Designing an antibody Fv against the sulfite reductase flavoprotein

The binder covers a glutamate-rich surface of helices, with a neighbouring strand and loops, on the sulfite reductase [NADPH] flavoprotein alpha-component from Gammaproteobacteria. Structures and binding effects alike are computed by a model, not measured.

Target: MSTITLISGSTMGSAEYVAEHMAEILEDAGFSTEILHGPSLDKLPQEGIWLVVTSTHGAGELPENIQPLAEEISEQKPDLSKVTYGAVGLGSSEYDTFCGAIRSLDQLLMENGAKRLGDRLEIDIQQHEIPEDPAEEWVKTWSISL

Starting design: VH: QVQLQESGPGLVKPSETLSLTCTVSGFKSSARTLHWVRQAPGKGLEWLGVIRYSRSIFYNTPFTSRLTISVDTSKNQFSLKLSSVTAADTAVYYCARDSSRTFDHWGQGTLVTVSS VL: EIVLTQSPDFQSVTPKEKVTITCRASQSVSGYLHWYQQKPDQSPKLLIKHANRLDSGIPSRFSGSGSGTDFTLTINSLEAEDAATYYCQQQEDYLGTFGQGTKLEIK

Modelled complex:
């Protein structure tokens, strides 16, 4: 049974709640999951299935707890060609840099060989007071492709 | 069918440790967040604490020195221990499953009386 | 710490009347405010989640509204079976805070 590694980044905790909710749905669908909140690169499997969830800091930046991971990937250039991933971002359409954090992380993962499964989900908190709702709908569809 | 059932002794002596289990079915304890809530006779609901999916644990402030929440995934059981009990800890104790930050399923509750 | 204050503490009501119960949070809880019904000698039952969404199987006479700090539970045509204690609860933070409860009795 393959394990889906969920990776969350958030300064206010909302991406952590979204990751937990998606993990619960994936478990109900028969997948095994592990959630890592703001992990270092050495804590991540270099193969298998990742689901990355991050909020966006004001200027389109990654939150403090996941910025180091992005820096490690950029510096160490790990071979992620055996990684398949999903990408979910939380942001606000009030800003020019809407969901910039997940967009930059998505690009970084692809540059290091990872393959994105399905479309990146971008959740606008201006439209979704309860971001768990669009995440739930998305992950049910995303998991079918696994 | 999702079910939660609390169990433990109905009577505990003052100064001893109250120990309860919540046996769950219809979902994996390894994949869910679980809360404990109590209700003293004739009083309102009092949130005690949570063990999250990530296994982070949070306690209501008055209980931080006395309360231990845990899970045994091999038995599909959550546990609560409350040390140094007094008559004020007499209550019905509930476990409740979290879903999207709500308590969507509750156990039937178990009454624990603290008395000499 | 977030404190939830319900109003009223108690209300005696006539069947078919409209009943309004309020819950005020000491700081914003966004839409993470939920309502539970507890009948005597029973476990609490989820009525409304995320401020305004009826849980499955809940009669449409129940409705919820509000966001942020001010929330309302409404029963539009009270029935005798609605005699119960009602609690609001929030989980904007990691803590599952409850209001003190509102007891409804039928005249």
């Amino acid at each position: 049974m393959s394990t889906i590694t969920l990776i969350s980044g958030s300064t206010m905790g909302s991406a952590e709640y979204v990751a937990e909710h998606m993990a619960e749905i994936l478990e109900d669908a028969g997948f095994s999951t592990e959630i890592l909140h703001g992990p270092s690169l050495d804590k991540l499997p270099q193969e298998g299935i990742w689901l990355v969830v991050t909020s966006t800091h004001g200027a389109g930046e990654l939150p403090e707890n996941i910025q180091p991971l992005a820096e490690e990937i950029s510096e160490q250039k790990p071979d992620l060609s055996k990684v398949t991933y999903g990408a979910v971002g939380l942001g606000s359409s009030e800003y020019d840099t809407f969901c910039g954090a997940i967009r930059s992380l998505d690009q970084l993962l692809m540059e290091n060989g990872a393959k994105r499964l399905g479309d990146r989900l971008e959740i606008d908190i201006q439209q979704h007071e309860i971001p768990e709702d669009p995440a739930e709908e998305w992950v049910k569809t995303w998991s079918i492709s696994l | 069918q999702v079910q939660l059932q609390e169990s433990g002794p109905g009577l505990v002596k003052p100064s001893e440790t109250l120990s309860l289990t919540c046996t769950v079915s219809g979902f994996k304890s390894s994949a869910r967040t679980l809360h404990w809530v109590r209700q003293a006779p004739g009083k309102g609901l009092e949130w005690l604490g949570v063990i999250r999916y990530s296994r982070s644990i949070f306690y209501n402030t008055p209980f931080t020195s006395r309360l231990t929440i845990s899970v045994d995934t091999s038995k599909n059981q959550f546990s609560l221990k409350l040390s140094s009990v007094t008559a004020a800890d007499t209550a019905v104790y509930y476990c409740a499953r979290d879903s999207s930050r709500t308590f969507d399923h509750w156990g039937q509750g178990t009454l624990v009386t603290v008395s000499s | 710490e977030i404190v939830l204050t319900q109003s009223p503490d108690f209300q005696s009501v006539t069947p078919k009347e409209k009943v309004t119960i309020t819950c005020r949070a000491s700081q914003s809880v966004s839409g993470y405010l939920h309502w539970y019904q507890q009948k005597p000698d029973q476990s609490p039952k989820l009525l409304i989640k995320h401020a305004n969404r009826l849980d499955s199987g809940i009669p449409s006479r129940f409705s919820g509204s509000g966001s942020g700090t001010d929330f309302t539970l409404t029963i539009n045509s009270l029935e005798a079976e609605d005699a119960a204690t009602y609690y609001c609860q929030q989980q904007e933070d990691y803590l599952g805070t409850f209001g003190q409860g509102t007891k409804l009795e039928i005249k």

Numbering is sequential along each chain. Binder residues are marked VH or VL; all others are the target's. Each candidate is made from, and compared with, the working design, the best so far.

1. Q: What does VH R52E with VL R53L do?

A: It comes out behind in the prediction. Both arginines lose salt bridges, in CDR-H2 to E20 and in CDR-L2 to D133. The glutamate hydrogen-bonds to Y17 and the pose shifts, but the new contacts apparently fail to compensate.

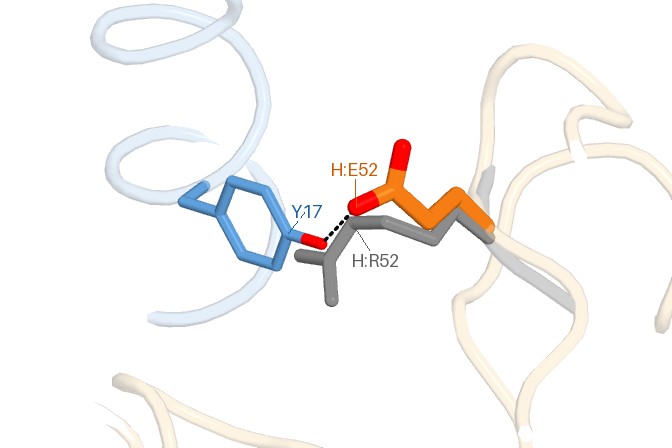
VH R52E near Y17, with the old binder laid onto the new pose, the old side chain gray, the new orange and target residues blue. These views use one predicted model apiece and draw its polar contacts as dashes; some don't hold up in repeat predictions, and the text doesn't count them.

2. Q: How does VH R101E with VL G31P fare?

A: It is predicted to bind far worse. In CDR-H3, VH R101 lies against Y17 and pairs with E132, which would probably repel a glutamate. Proline may also strain CDR-L1, but the model cannot place this candidate reliably.

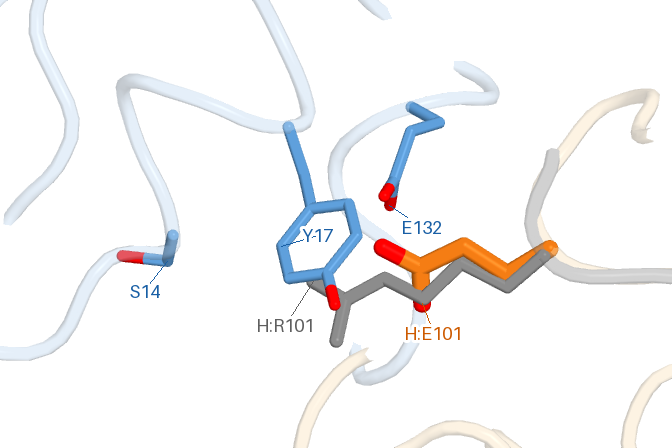
VH R101E, laid onto the earlier pose, near S14, Y17 and E132.

3. Q: What comes of VH K28S/T33S in CDR-H1?

A: The prediction is about level, and the working design stays. The lysine's salt bridge to E27 disappears, suggesting it is dispensable. VH position 33 only grazes the target with either side chain.

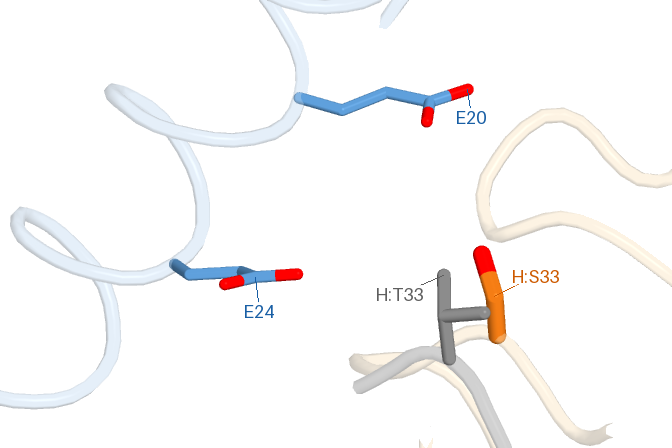
VH T33S beside E20 and E24.

4. Q: What if VH R52E is paired with VL H50L?

A: The candidate is far inferior by the score and has no dependable pose. An acid replaces the arginine that bridges to E20, and CDR-L2 loses the ring resting on I130. Charge repulsion is plausible, though either replacement could contribute.

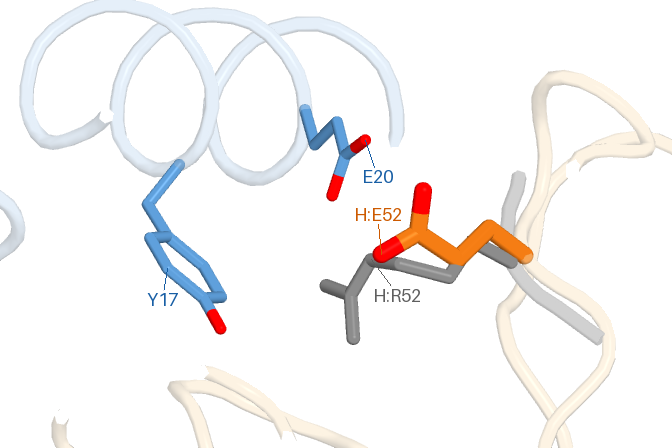
VH R52E, laid onto the earlier pose, near Y17 and E20.

5. Q: What is the effect of VL Y32W/Y94L?

A: Predicted binding is far worse. VL Y32 touches I130 and hydrogen-bonds to E132, while VL Y94 in CDR-L3 touches Y17 and hydrogen-bonds to E16. Neither replacement offers those acids a hydroxyl, a possible explanation, although the new contacts are uncertain.

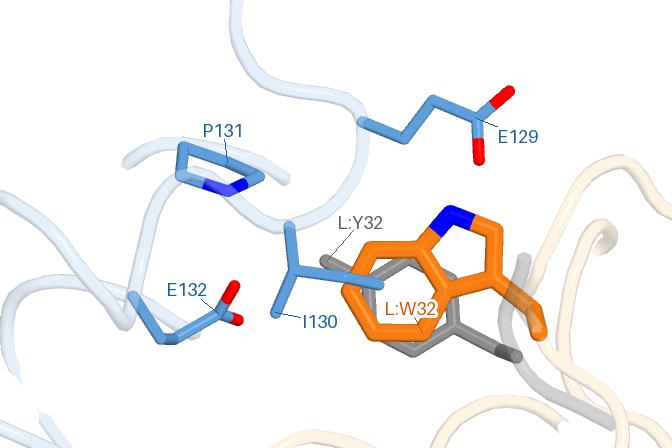
VL Y32W beside E129, I130, P131 and E132.

6. Q: Where does VH R32D with VL Y32I land?

A: It lands far behind in the prediction, without a trustworthy pose. VH R32 forms salt bridges with E24 and D28, so aspartate would face like charges. Isoleucine, meanwhile, cannot reproduce the tyrosine's hydrogen bond to E132.

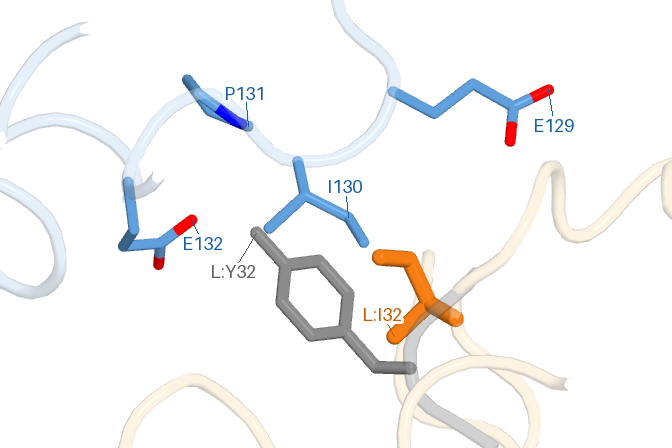
VL Y32I beside E129, I130, P131 and E132.

7. Q: How about VH R32Y with VL R53F?

A: By the score, this is far inferior. Uncharged rings cannot keep the arginines' salt bridges to E24, D28 and D133. No reliable pose emerges, but removing positive charge may be costly even without adding an acid.

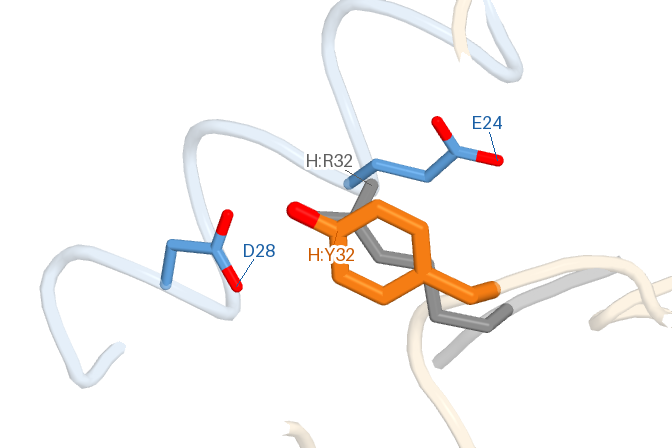
VH R32Y, laid onto the earlier pose, near E24 and D28.

8. Q: What happens with VH A31R/R101M?

A: The pair is predicted to bind far worse, and its placement is uncertain. Methionine gives up the salt bridge to E132, while arginine brings charge and bulk where alanine meets E27. Their effects cannot be separated.

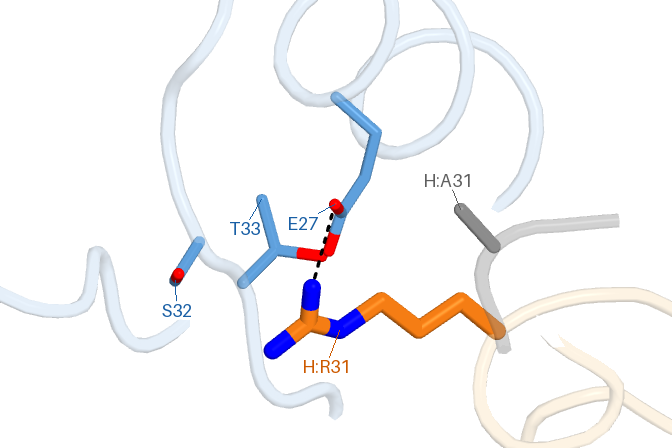
VH A31R near E27, S32 and T33.

9. Q: And with VH A31K/S100N?

A: This comes out ahead in the prediction and becomes the working design. Lysine stays against E27, adding a salt bridge to it and a hydrogen bond to the T33 backbone. Asparagine settles against H21, which serine only brushed. Either the charge pairing or the closer fit could account for the gain.

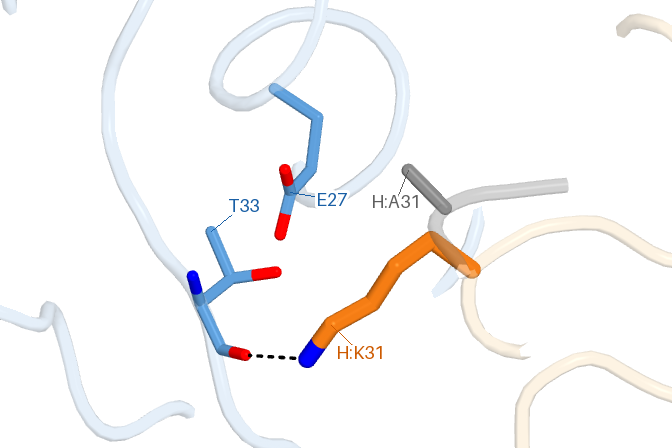
VH A31K near E27 and T33.

10. Q: What follows from VH K31H/N100F?

A: It is superior by the score, and both replacements are carried forward. Phenylalanine extends the contact from H21 to I130 and E132, whereas histidine surrenders the lysine's bonds. Elsewhere, VH S99 gains a hydrogen bond to E24 and VH R32 loses its bridge to D28. The large ring's broader packing plausibly outweighs the losses.

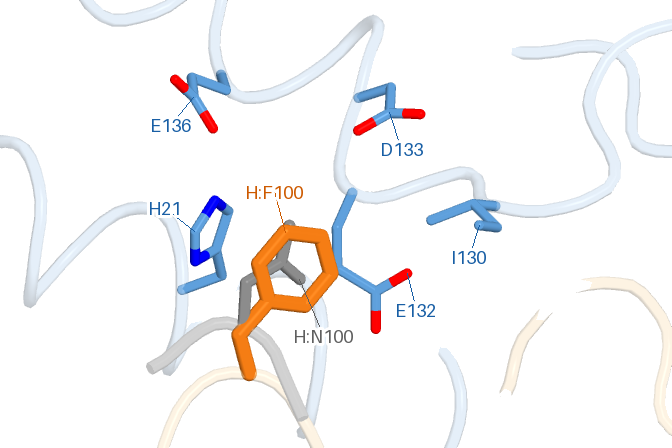
VH N100F among H21, I130, E132, D133 and E136.

11. Q: How does VL G31F/Y32V compare?

A: It is predicted to bind worse. Phenylalanine leans on E129 and I130, which glycine hardly reached, but valine loses the tyrosine's packing and hydrogen bond to E132. A ring next door seems a poor substitute.

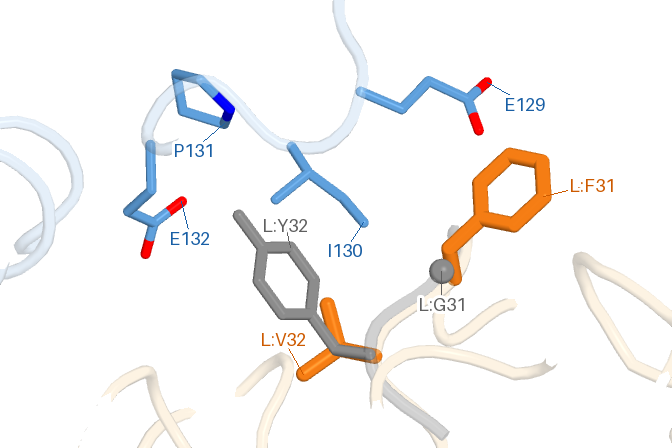
VL G31F/Y32V beside E129, I130, P131 and E132.

12. Q: What does VL H50F/Y94F change?

A: The design falls behind in the prediction. The new rings preserve packing against I130 and against M12, G13 and Y17. However, VL Y94 by now hydrogen-bonds to the backbone of M12 and S14, and phenylalanine does not. The missing hydroxyl may matter, as may the histidine's polarity.

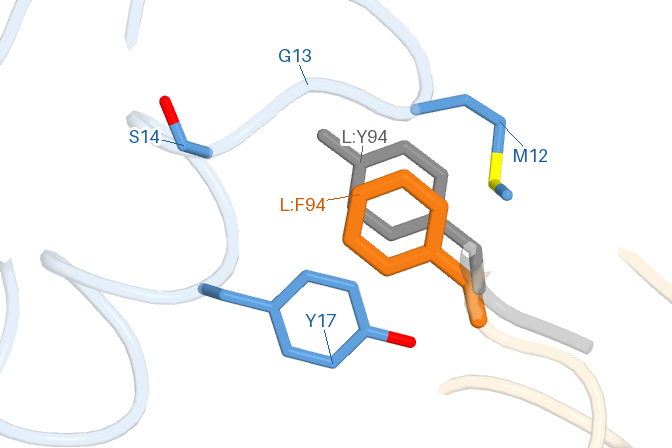
VL Y94F near M12, G13, S14 and Y17.

13. Q: What about VH Y53R with VL G31A?

A: This candidate is predicted to bind better and takes over as the working design. The tyrosine lay against E20 and I35, bonding to the latter's backbone. Arginine still touches I35, bridges to E27 and hydrogen-bonds to the side chain and backbone of T33, so its length and charge appear well suited. Alanine adds a small nonpolar contact with I130, and VH H31 now hydrogen-bonds to E27. Both replacements may contribute.

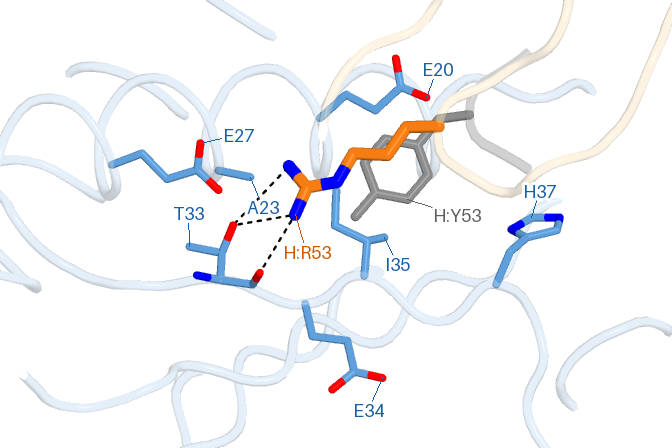
VH Y53R with nearby residues including E20, E27, T33 and I35.

14. Q: How does VH F100V with VL R53Q turn out?

A: It comes out far behind in the prediction. The smaller valine keeps H21 and E132 but no longer reaches I130, and neutral glutamine loses the bridge to D133. VH R52 also loses a bridge to E16, so reduced packing and charge pairing may act together.

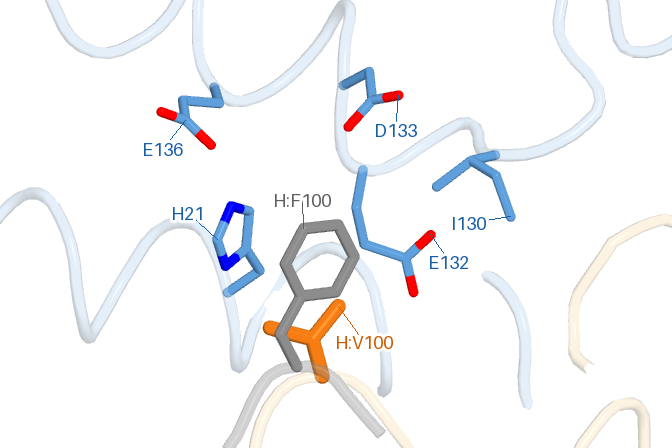
VH F100V among H21, I130, E132, D133 and E136.

15. Q: What results from VH R52Y/R53Y?

A: The result is far inferior by the score. CDR-H2 loses its salt bridges to E16, E20 and E27; one tyrosine merely skims Y17 and the other rests on H37. Earlier working designs tolerate VH Y53, which casts suspicion on losing VH R52, or both charges together.

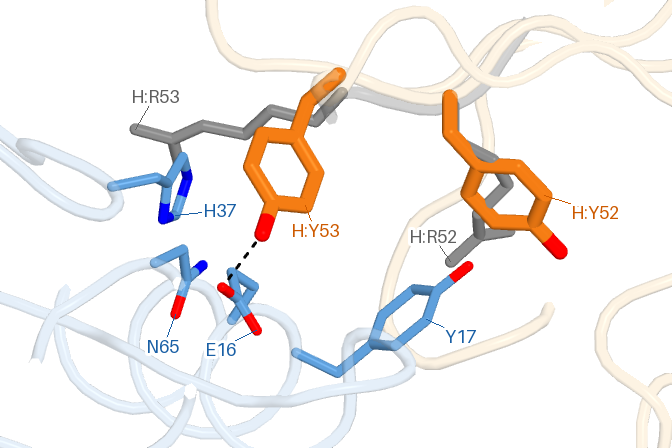
VH R52Y/R53Y near E16, Y17, H37 and N65, with the old binder laid onto the new pose.

The best design overall is candidate 13, carrying VH A31H/Y53R/S100F and VL G31A relative to the start. It is predicted to bind far better than the starting design, with a confidently modelled interface.

Final design: VH: QVQLQESGPGLVKPSETLSLTCTVSGFKSSHRTLHWVRQAPGKGLEWLGVIRRSRSIFYNTPFTSRLTISVDTSKNQFSLKLSSVTAADTAVYYCARDSFRTFDHWGQGTLVTVSS VL: EIVLTQSPDFQSVTPKEKVTITCRASQSVSAYLHWYQQKPDQSPKLLIKHANRLDSGIPSRFSGSGSGTDFTLTINSLEAEDAATYYCQQQEDYLGTFGQGTKLEIK

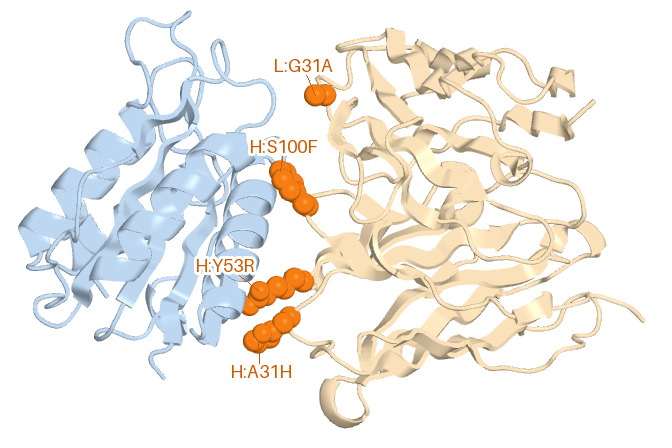
The final complex, with the target pale blue, the binder pale orange and side chains that differ from the start as orange spheres.

The predictions favor arginines facing this target's acids: VH R52 at E16 and E20, VH R53 at E27, VH R101 at E132 and VL R53 at D133. They also favor a large ring at VH position 100 spanning H21, I130 and E132, and tyrosines that both pack and hydrogen-bond at VL positions 32 and 94. Around these, VH H31 meets E27, VH R32 lies against E24, and VL A31 and VL H50 touch I130.

The predictions discourage adding acids opposite this surface, trading contacting arginines for neutral side chains, shrinking VH F100 and removing the hydroxyls of those VL tyrosines. Because the replacements come in pairs, these broad patterns are better supported than the role of any single residue.